Nanobody design against ribonuclease P protein component

The target was the ribonuclease P protein component of a Lentisphaerota bacterium, possibly a single domain of it: MPEGVMNGPEVKENGALPLSGPFRLDASKYARIFAQRRTVYGRTLAMWVTRGTDAGRQAGVVVSKKTFRRAVDRNRAKRLLREAFRLSRHRLAPDVDVILIARAGIAGKRCQEVMRDLEALYVRAKVTDRPADADRSERR

The starting nanobody, numbered sequentially along the chain, was: EVQLVESGGGLVQAGGSLRLSCAASGSTFDALVIGWYRQAPGKQRVVVASIIDDEPIGYSNSVKGRFTISRDNAKNTVYLQMNSLKPEDTAVYYCWLLTWNRRDYWGQGTQVTVSS

All structures and binding changes here were predicted by a computational model, and none were measured.

The first mutant carried Asp53Asn in CDR2, and its predicted affinity improved over the starting design. Asp53 had rested against target Ser64. In a shifted pose, Asn53 lay against target Val62 and hydrogen-bonded to the backbone of target Val63, possibly because an amide can donate a hydrogen bond where a carboxylate cannot. Binder Leu32 also reached target Ile101, while binder Trp96 left target Ala31 and Ala35. This mutant became the baseline.

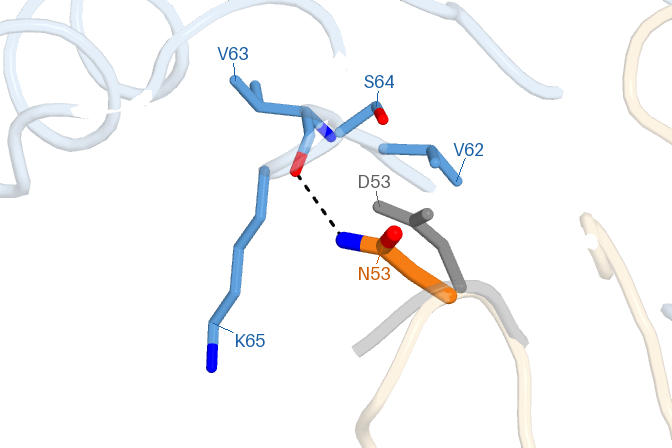
Asp53Asn near target Val62, Val63, Ser64 and Lys65, with the old binder laid onto the new pose, the old side chain gray, the new one orange and target residues blue. Only one of the repeated predictions is pictured each time, with dashes for its possible hydrogen bonds; some don't hold up in repeat predictions, and the text doesn't count them.

The binder with Arg102Leu in CDR3 was predicted to underperform the baseline by a wide margin. Arg102 had lain against Trp48 on a target strand. Leucine kept that contact and added target Tyr41, but the pose moved and binder framework residue Val47 lost target Ser28. Hydrophobic contact alone apparently could not replace arginine's long, polar side chain.

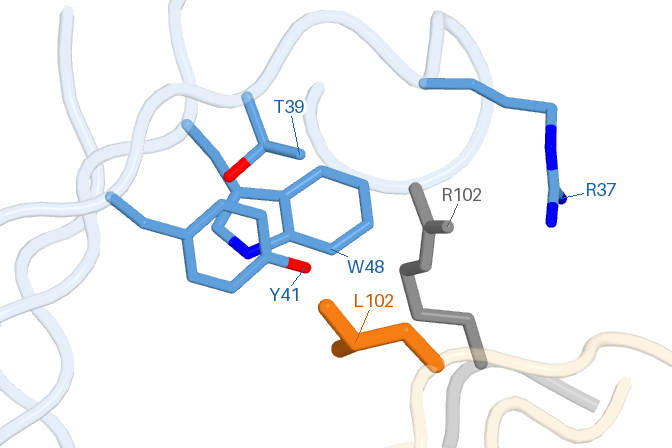
Arg102Leu with target Arg37, Thr39, Tyr41 and Trp48.

In this binder, Asn53Tyr sharply reduced predicted binding. The tyrosine spread across target Val62, Ser64 and Ile101, but the hydrogen bond to the target's Val63 backbone disappeared and the binder repositioned. That bond seemed to be worth more than the extra surface a ring could cover.

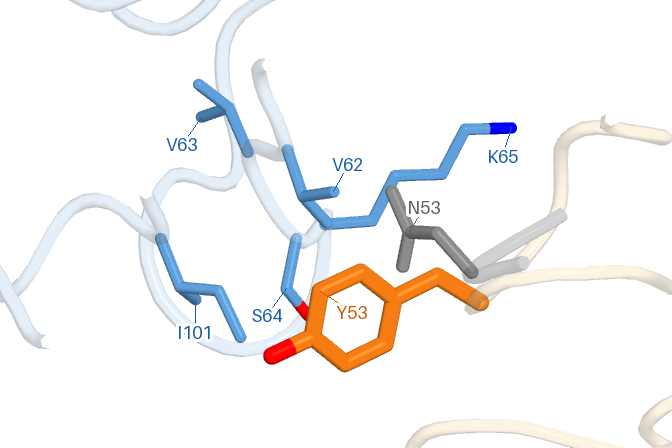
Asn53Tyr with target Val62, Val63, Ser64, Lys65 and Ile101.

Asp30Leu in CDR1 together with Asp54Ser in CDR2 was likely a major setback. Asp30 had formed a salt bridge with Lys66 in a target loop, and Asp54 had grazed target Lys65. Neither replacement kept a stable contact, and the pose changed. Losing acidic groups beside these lysines was a plausible cause, though the substitutions were not tested separately.

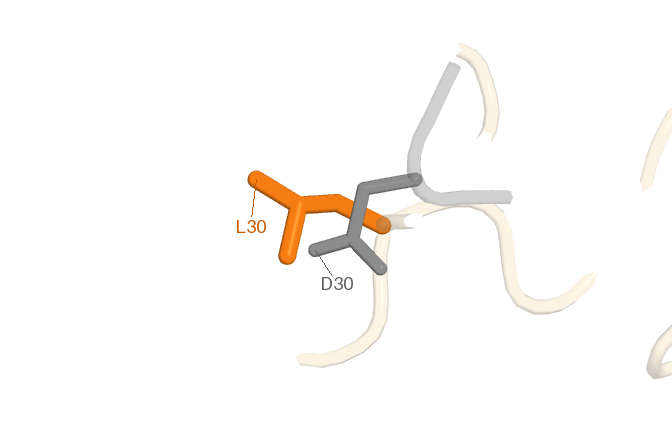
Asp30Leu, with the old binder laid onto the new pose and no target residue near enough to be drawn.

Predicted binding after Leu98Arg and Arg102Gly, both in CDR3, was much weaker. Leu98 had sat against target Phe34 and Trp48, with Arg102 also on that tryptophan. The model could not place the mutant reliably, so its contacts were unknown. Putting a charge on an aromatic patch and removing a neighboring side chain could each have contributed.

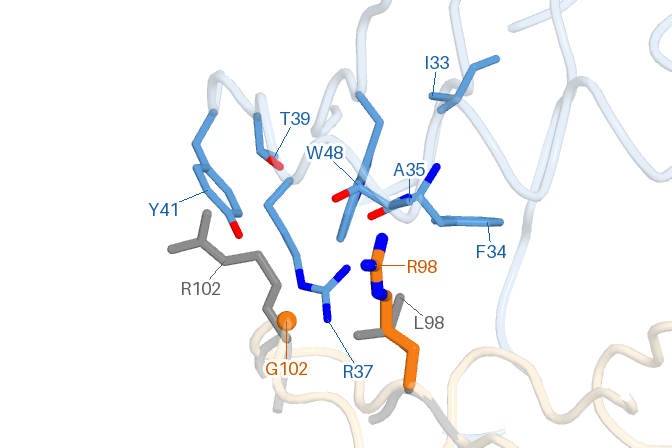
Leu98Arg and Arg102Gly laid onto the earlier design's pose, near target Phe34, Arg37, Tyr41 and Trp48.

With Ile57Val in CDR2, predicted affinity stayed about level with the baseline. Valine preserved the contact with target Tyr30, although the backbone hydrogen bond that Ile57 had made to target Asn14 was gone. Neither that bond nor the extra methyl group appeared to matter much. The baseline kept Ile57.

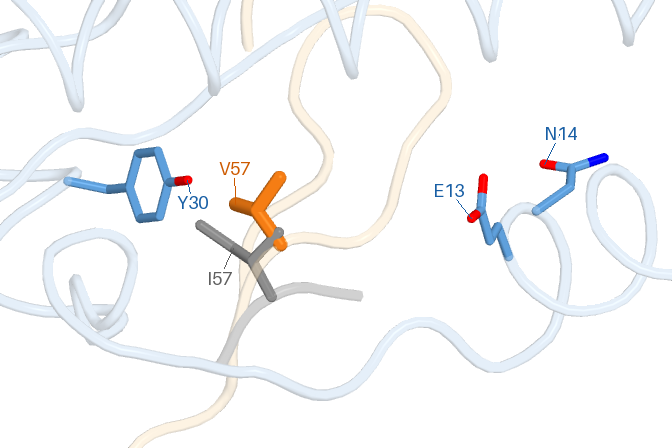
Ile57Val with target Glu13, Asn14 and Tyr30.

The binder with Val33Ile in CDR1 fell far short of the baseline in the predictions. Both side chains met Phe34 on a target helix, so the contacts did not explain the loss. The pose did move, which might mean that there was no room for a larger residue.

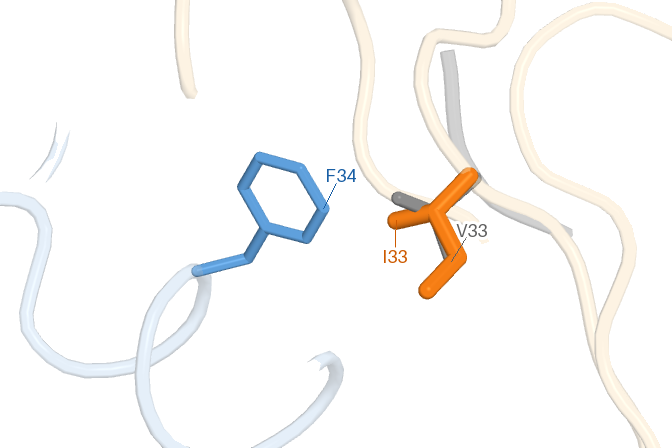
Val33Ile with target Phe34.

Trp100Asn in CDR3 greatly reduced modelled binding. Trp100 had covered target Ser64 and Ile101. Asparagine gave up both, and the rearranged complex offered a backbone hydrogen bond to target Tyr41 instead. A small polar residue was probably a poor substitute for the broad indole ring on this partly hydrophobic surface.

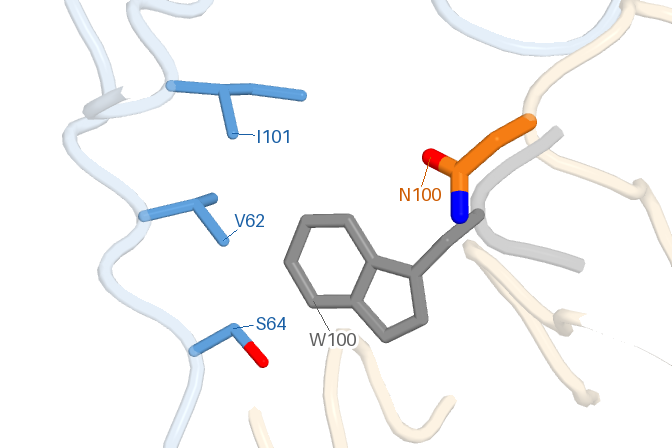
Trp100Asn with target Val62, Ser64 and Ile101.

Trp100Met was also likely a setback, though a smaller one. Methionine held on to target Ile101 but not Ser64. As the pose adjusted, binder Ile52 lost target Tyr30 and binder Arg102 came against target Arg37. The order of tryptophan, methionine and then asparagine suggested that the position rewarded both hydrophobicity and breadth.

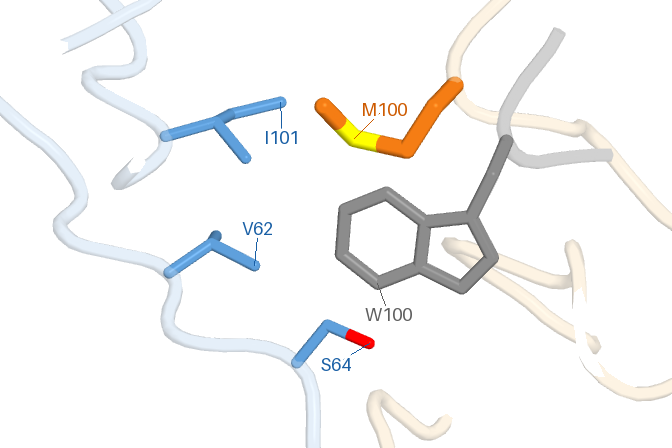
Trp100Met with target Val62, Ser64 and Ile101.

Binding after Phe29Ser in CDR1 and Glu55Arg in CDR2 was predicted to be stronger. Phe29 had made no lasting contact, and Ser29 only brushed target Lys66. Glu55 gave up a salt bridge with target Lys78, and Arg55 found no regular partner. In the new pose, binder Trp96 gained target Phe34, which may have helped, but the contacts gave no clear explanation and neither substitution could be credited alone. Both were carried into the baseline.

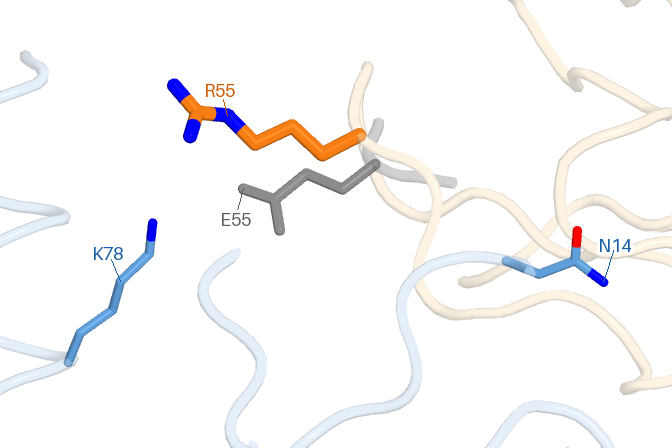
Glu55Arg with target Asn14 and Lys78.

With Asp30Ala in CDR1 and Asp104Ala in CDR3, predicted affinity dropped far below the baseline. The aspartates had formed salt bridges with target Lys66 and Arg37, respectively. Ala30 had no consistent contact and Ala104 scarcely reached the arginine, although binder Arg102 settled against it as the pose moved. Charge pairing with these basic loop residues probably mattered, but the share of each bridge was unresolved.

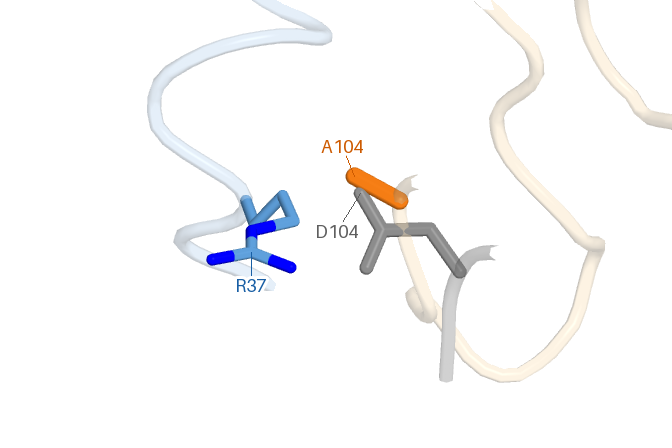
Asp104Ala with target Arg37.

The binder with Arg102Gly alone was predicted to underperform the baseline badly. In this baseline, Arg102 lay on target Trp48 and hydrogen-bonded to target Arg37 both through its own backbone and from its side chain to the target's backbone. Glycine kept only the bond from its own backbone. The binder shifted, its Asn53 gaining target Val62 while its Leu32, Val47 and Ile52 lost target Trp48, Ser28 and Val62, respectively. The arginine side chain thus seemed to help hold the wider interface in place.

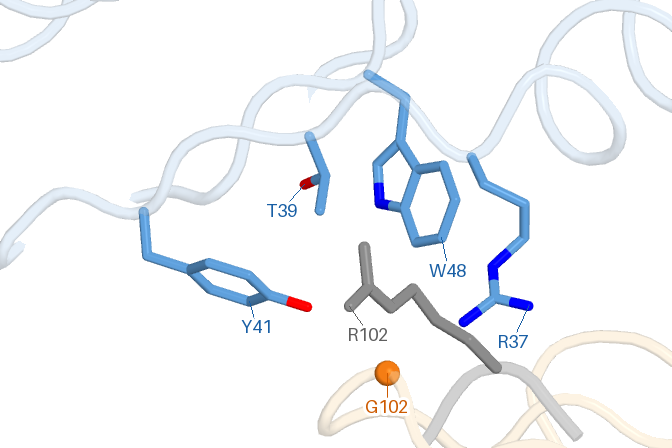
Arg102Gly with target Arg37, Thr39, Tyr41 and Trp48.

Arg102Ile likewise cut predicted binding steeply. Like leucine, isoleucine touched target Tyr41 and Trp48, but it made none of arginine's hydrogen bonds to target Arg37. The pose changed, and binder Leu32 and Val47 again lost their contacts with target Trp48 and Ser28. All the replacements pointed to a need for a side chain combining a long nonpolar stem with a hydrogen-bonding tip.

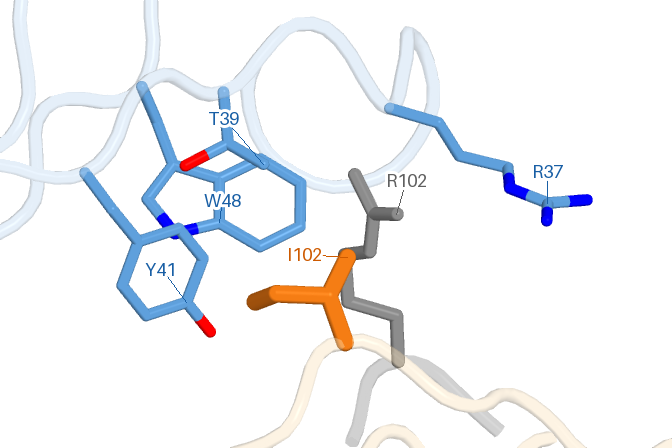
Arg102Ile with target Arg37, Thr39, Tyr41 and Trp48.

Asn53Ile was likely a setback. Asn53 had bonded to the target's Val63 backbone and leaned on target Lys65, whereas isoleucine only skimmed target Val62 and Ser64. In the altered pose, binder Asp54 took over the Val63 bond and paired with target Lys78, and binder Ser29 made a backbone hydrogen bond to target Lys66. However, binder Leu32, Val47 and Ile52 lost target Ile101, Ser28 and Val62, respectively. The new polar contacts may explain why isoleucine cost less than tyrosine had.

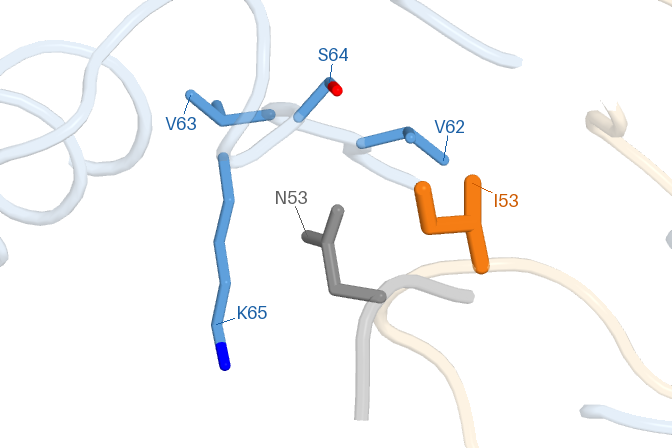
Asn53Ile with target Val62, Val63, Ser64 and Lys65.

Modelled binding after Pro56Ile in CDR2 was stronger. Pro56 had no persistent contact in the baseline, while isoleucine reached Ala27 and Tyr30 on the target helix, a surface that plausibly suited a branched hydrophobic side chain. The binder resettled so that its Trp96 regained target Ala31 and Ala35 and its Asn53 regained target Val62. Binder Leu32 left target Trp48 and Ile101, and binder Val47 left target Ser28. This mutant became the baseline.

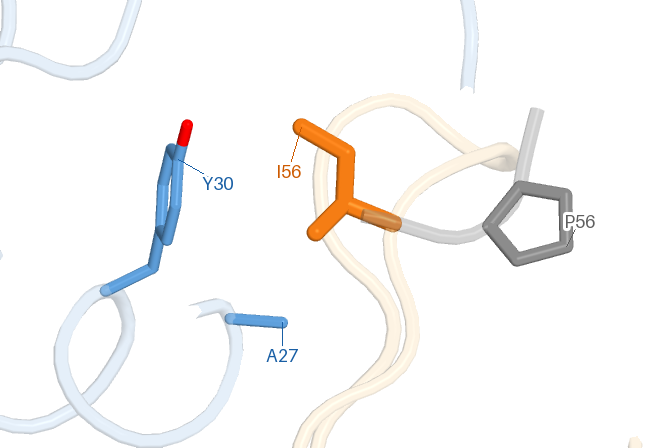
Pro56Ile with target Ala27 and Tyr30.

With Val33Ile and Ile56Tyr together, predicted affinity was greatly diminished. Ile33 still met target Phe34, but in the displaced pose Tyr56 lost isoleucine's hold on target Ala27 and Tyr30. The ring may have fitted poorly, but Val33Ile had already been very costly by itself, so the tyrosine's own effect remained uncertain.

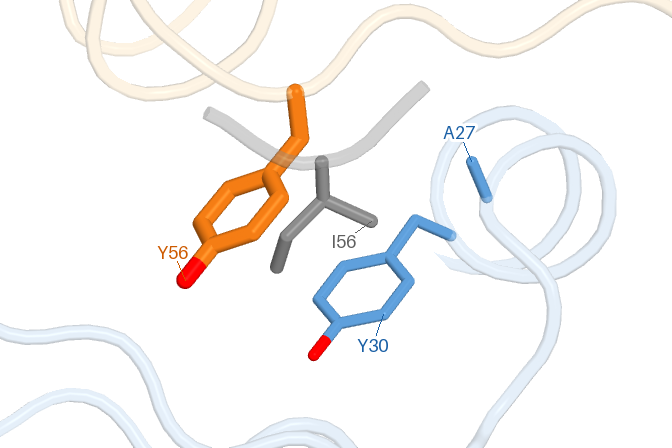
Ile56Tyr with target Ala27 and Tyr30.

The binder with Gly58Pro in CDR2 was predicted to trail the baseline by a long way. Gly58 had lain just within reach of target Ala27 and Ser28. Proline pressed against that alanine, while binder Ile56 lost it and binder Trp96 lost target Ala31. The overall pose held, suggesting local crowding or backbone strain.

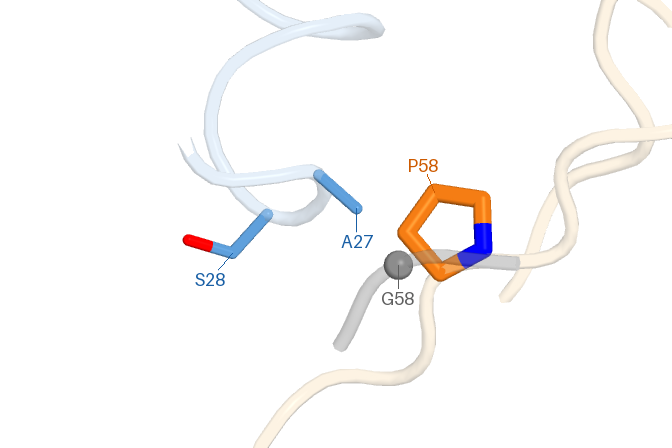
Gly58Pro with target Ala27 and Ser28.

Gly58Asp also lowered predicted binding severely. It placed a charged side chain where glycine had lightly touched target Ala27 and Ser28, and no dependable pose emerged from which to read contacts. Taken with the proline result, this suggested little room for a side chain beside the helix.

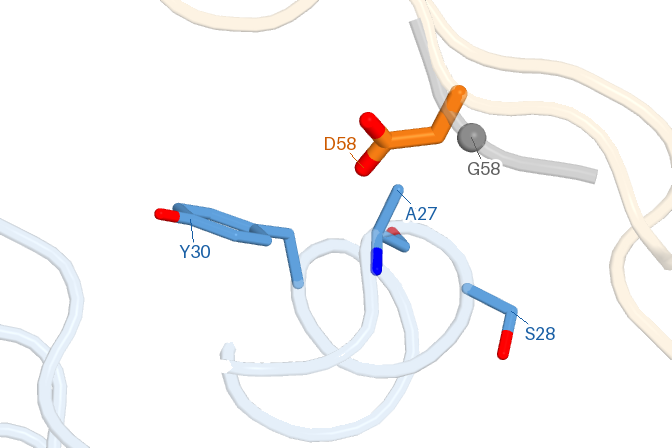
Gly58Asp with target Ala27, Ser28 and Tyr30.

The best design overall combined Phe29Ser, Asp53Asn, Glu55Arg and Pro56Ile. It had a confidently modelled interface and was predicted to bind far better than the starting nanobody. Its sequence was: EVQLVESGGGLVQAGGSLRLSCAASGSTSDALVIGWYRQAPGKQRVVVASIINDRIIGYSNSVKGRFTISRDNAKNTVYLQMNSLKPEDTAVYYCWLLTWNRRDYWGQGTQVTVSS

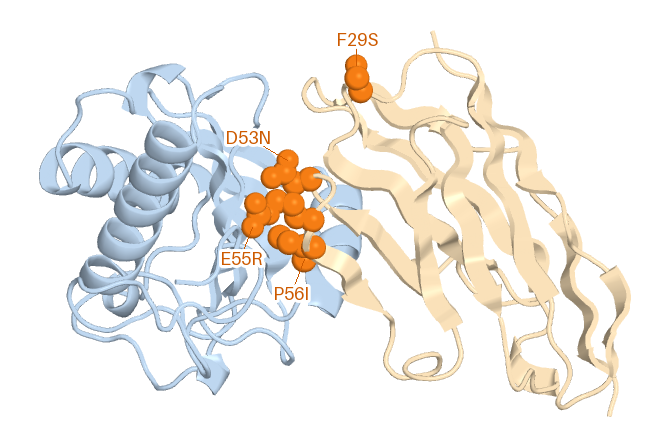
The whole final complex, with the target pale blue, the binder pale orange and side chains that differ from the start as orange spheres.

The predictions favored closely fitted hydrophobic side chains along the target helix bearing Ala27, Tyr30, Ala31, Phe34 and Ala35. Binder Leu32, Val33, Val47, Ile52, Ile56, Trp96 and Leu98 covered this face, although only positions 33 and 56 among them were varied singly. Valine was preferred to isoleucine at 33, isoleucine to proline at 56, and glycine at nearby 58. On the target's strands, the model favored a broad aromatic at binder position 100 over Val62 and Ile101, and arginine at 102, lying on Trp48 and bonding to the backbone of target Arg37.

Along the target's loops, the predictions favored a small amide at binder position 53 to bond with the backbone of target Val63. They also supported keeping binder Asp30 and Asp104 opposite target Lys66 and Arg37, though that evidence came from double mutants. The salt bridge to target Lys78 appeared dispensable, since the best design placed binder Arg55 near that like charge. The changes to avoid, according to the model, were adding bulk at binder positions 33 and 58, shrinking Trp100, stripping those aspartates, and trading the hydrogen bonds of Asn53 or Arg102 for hydrophobic contact.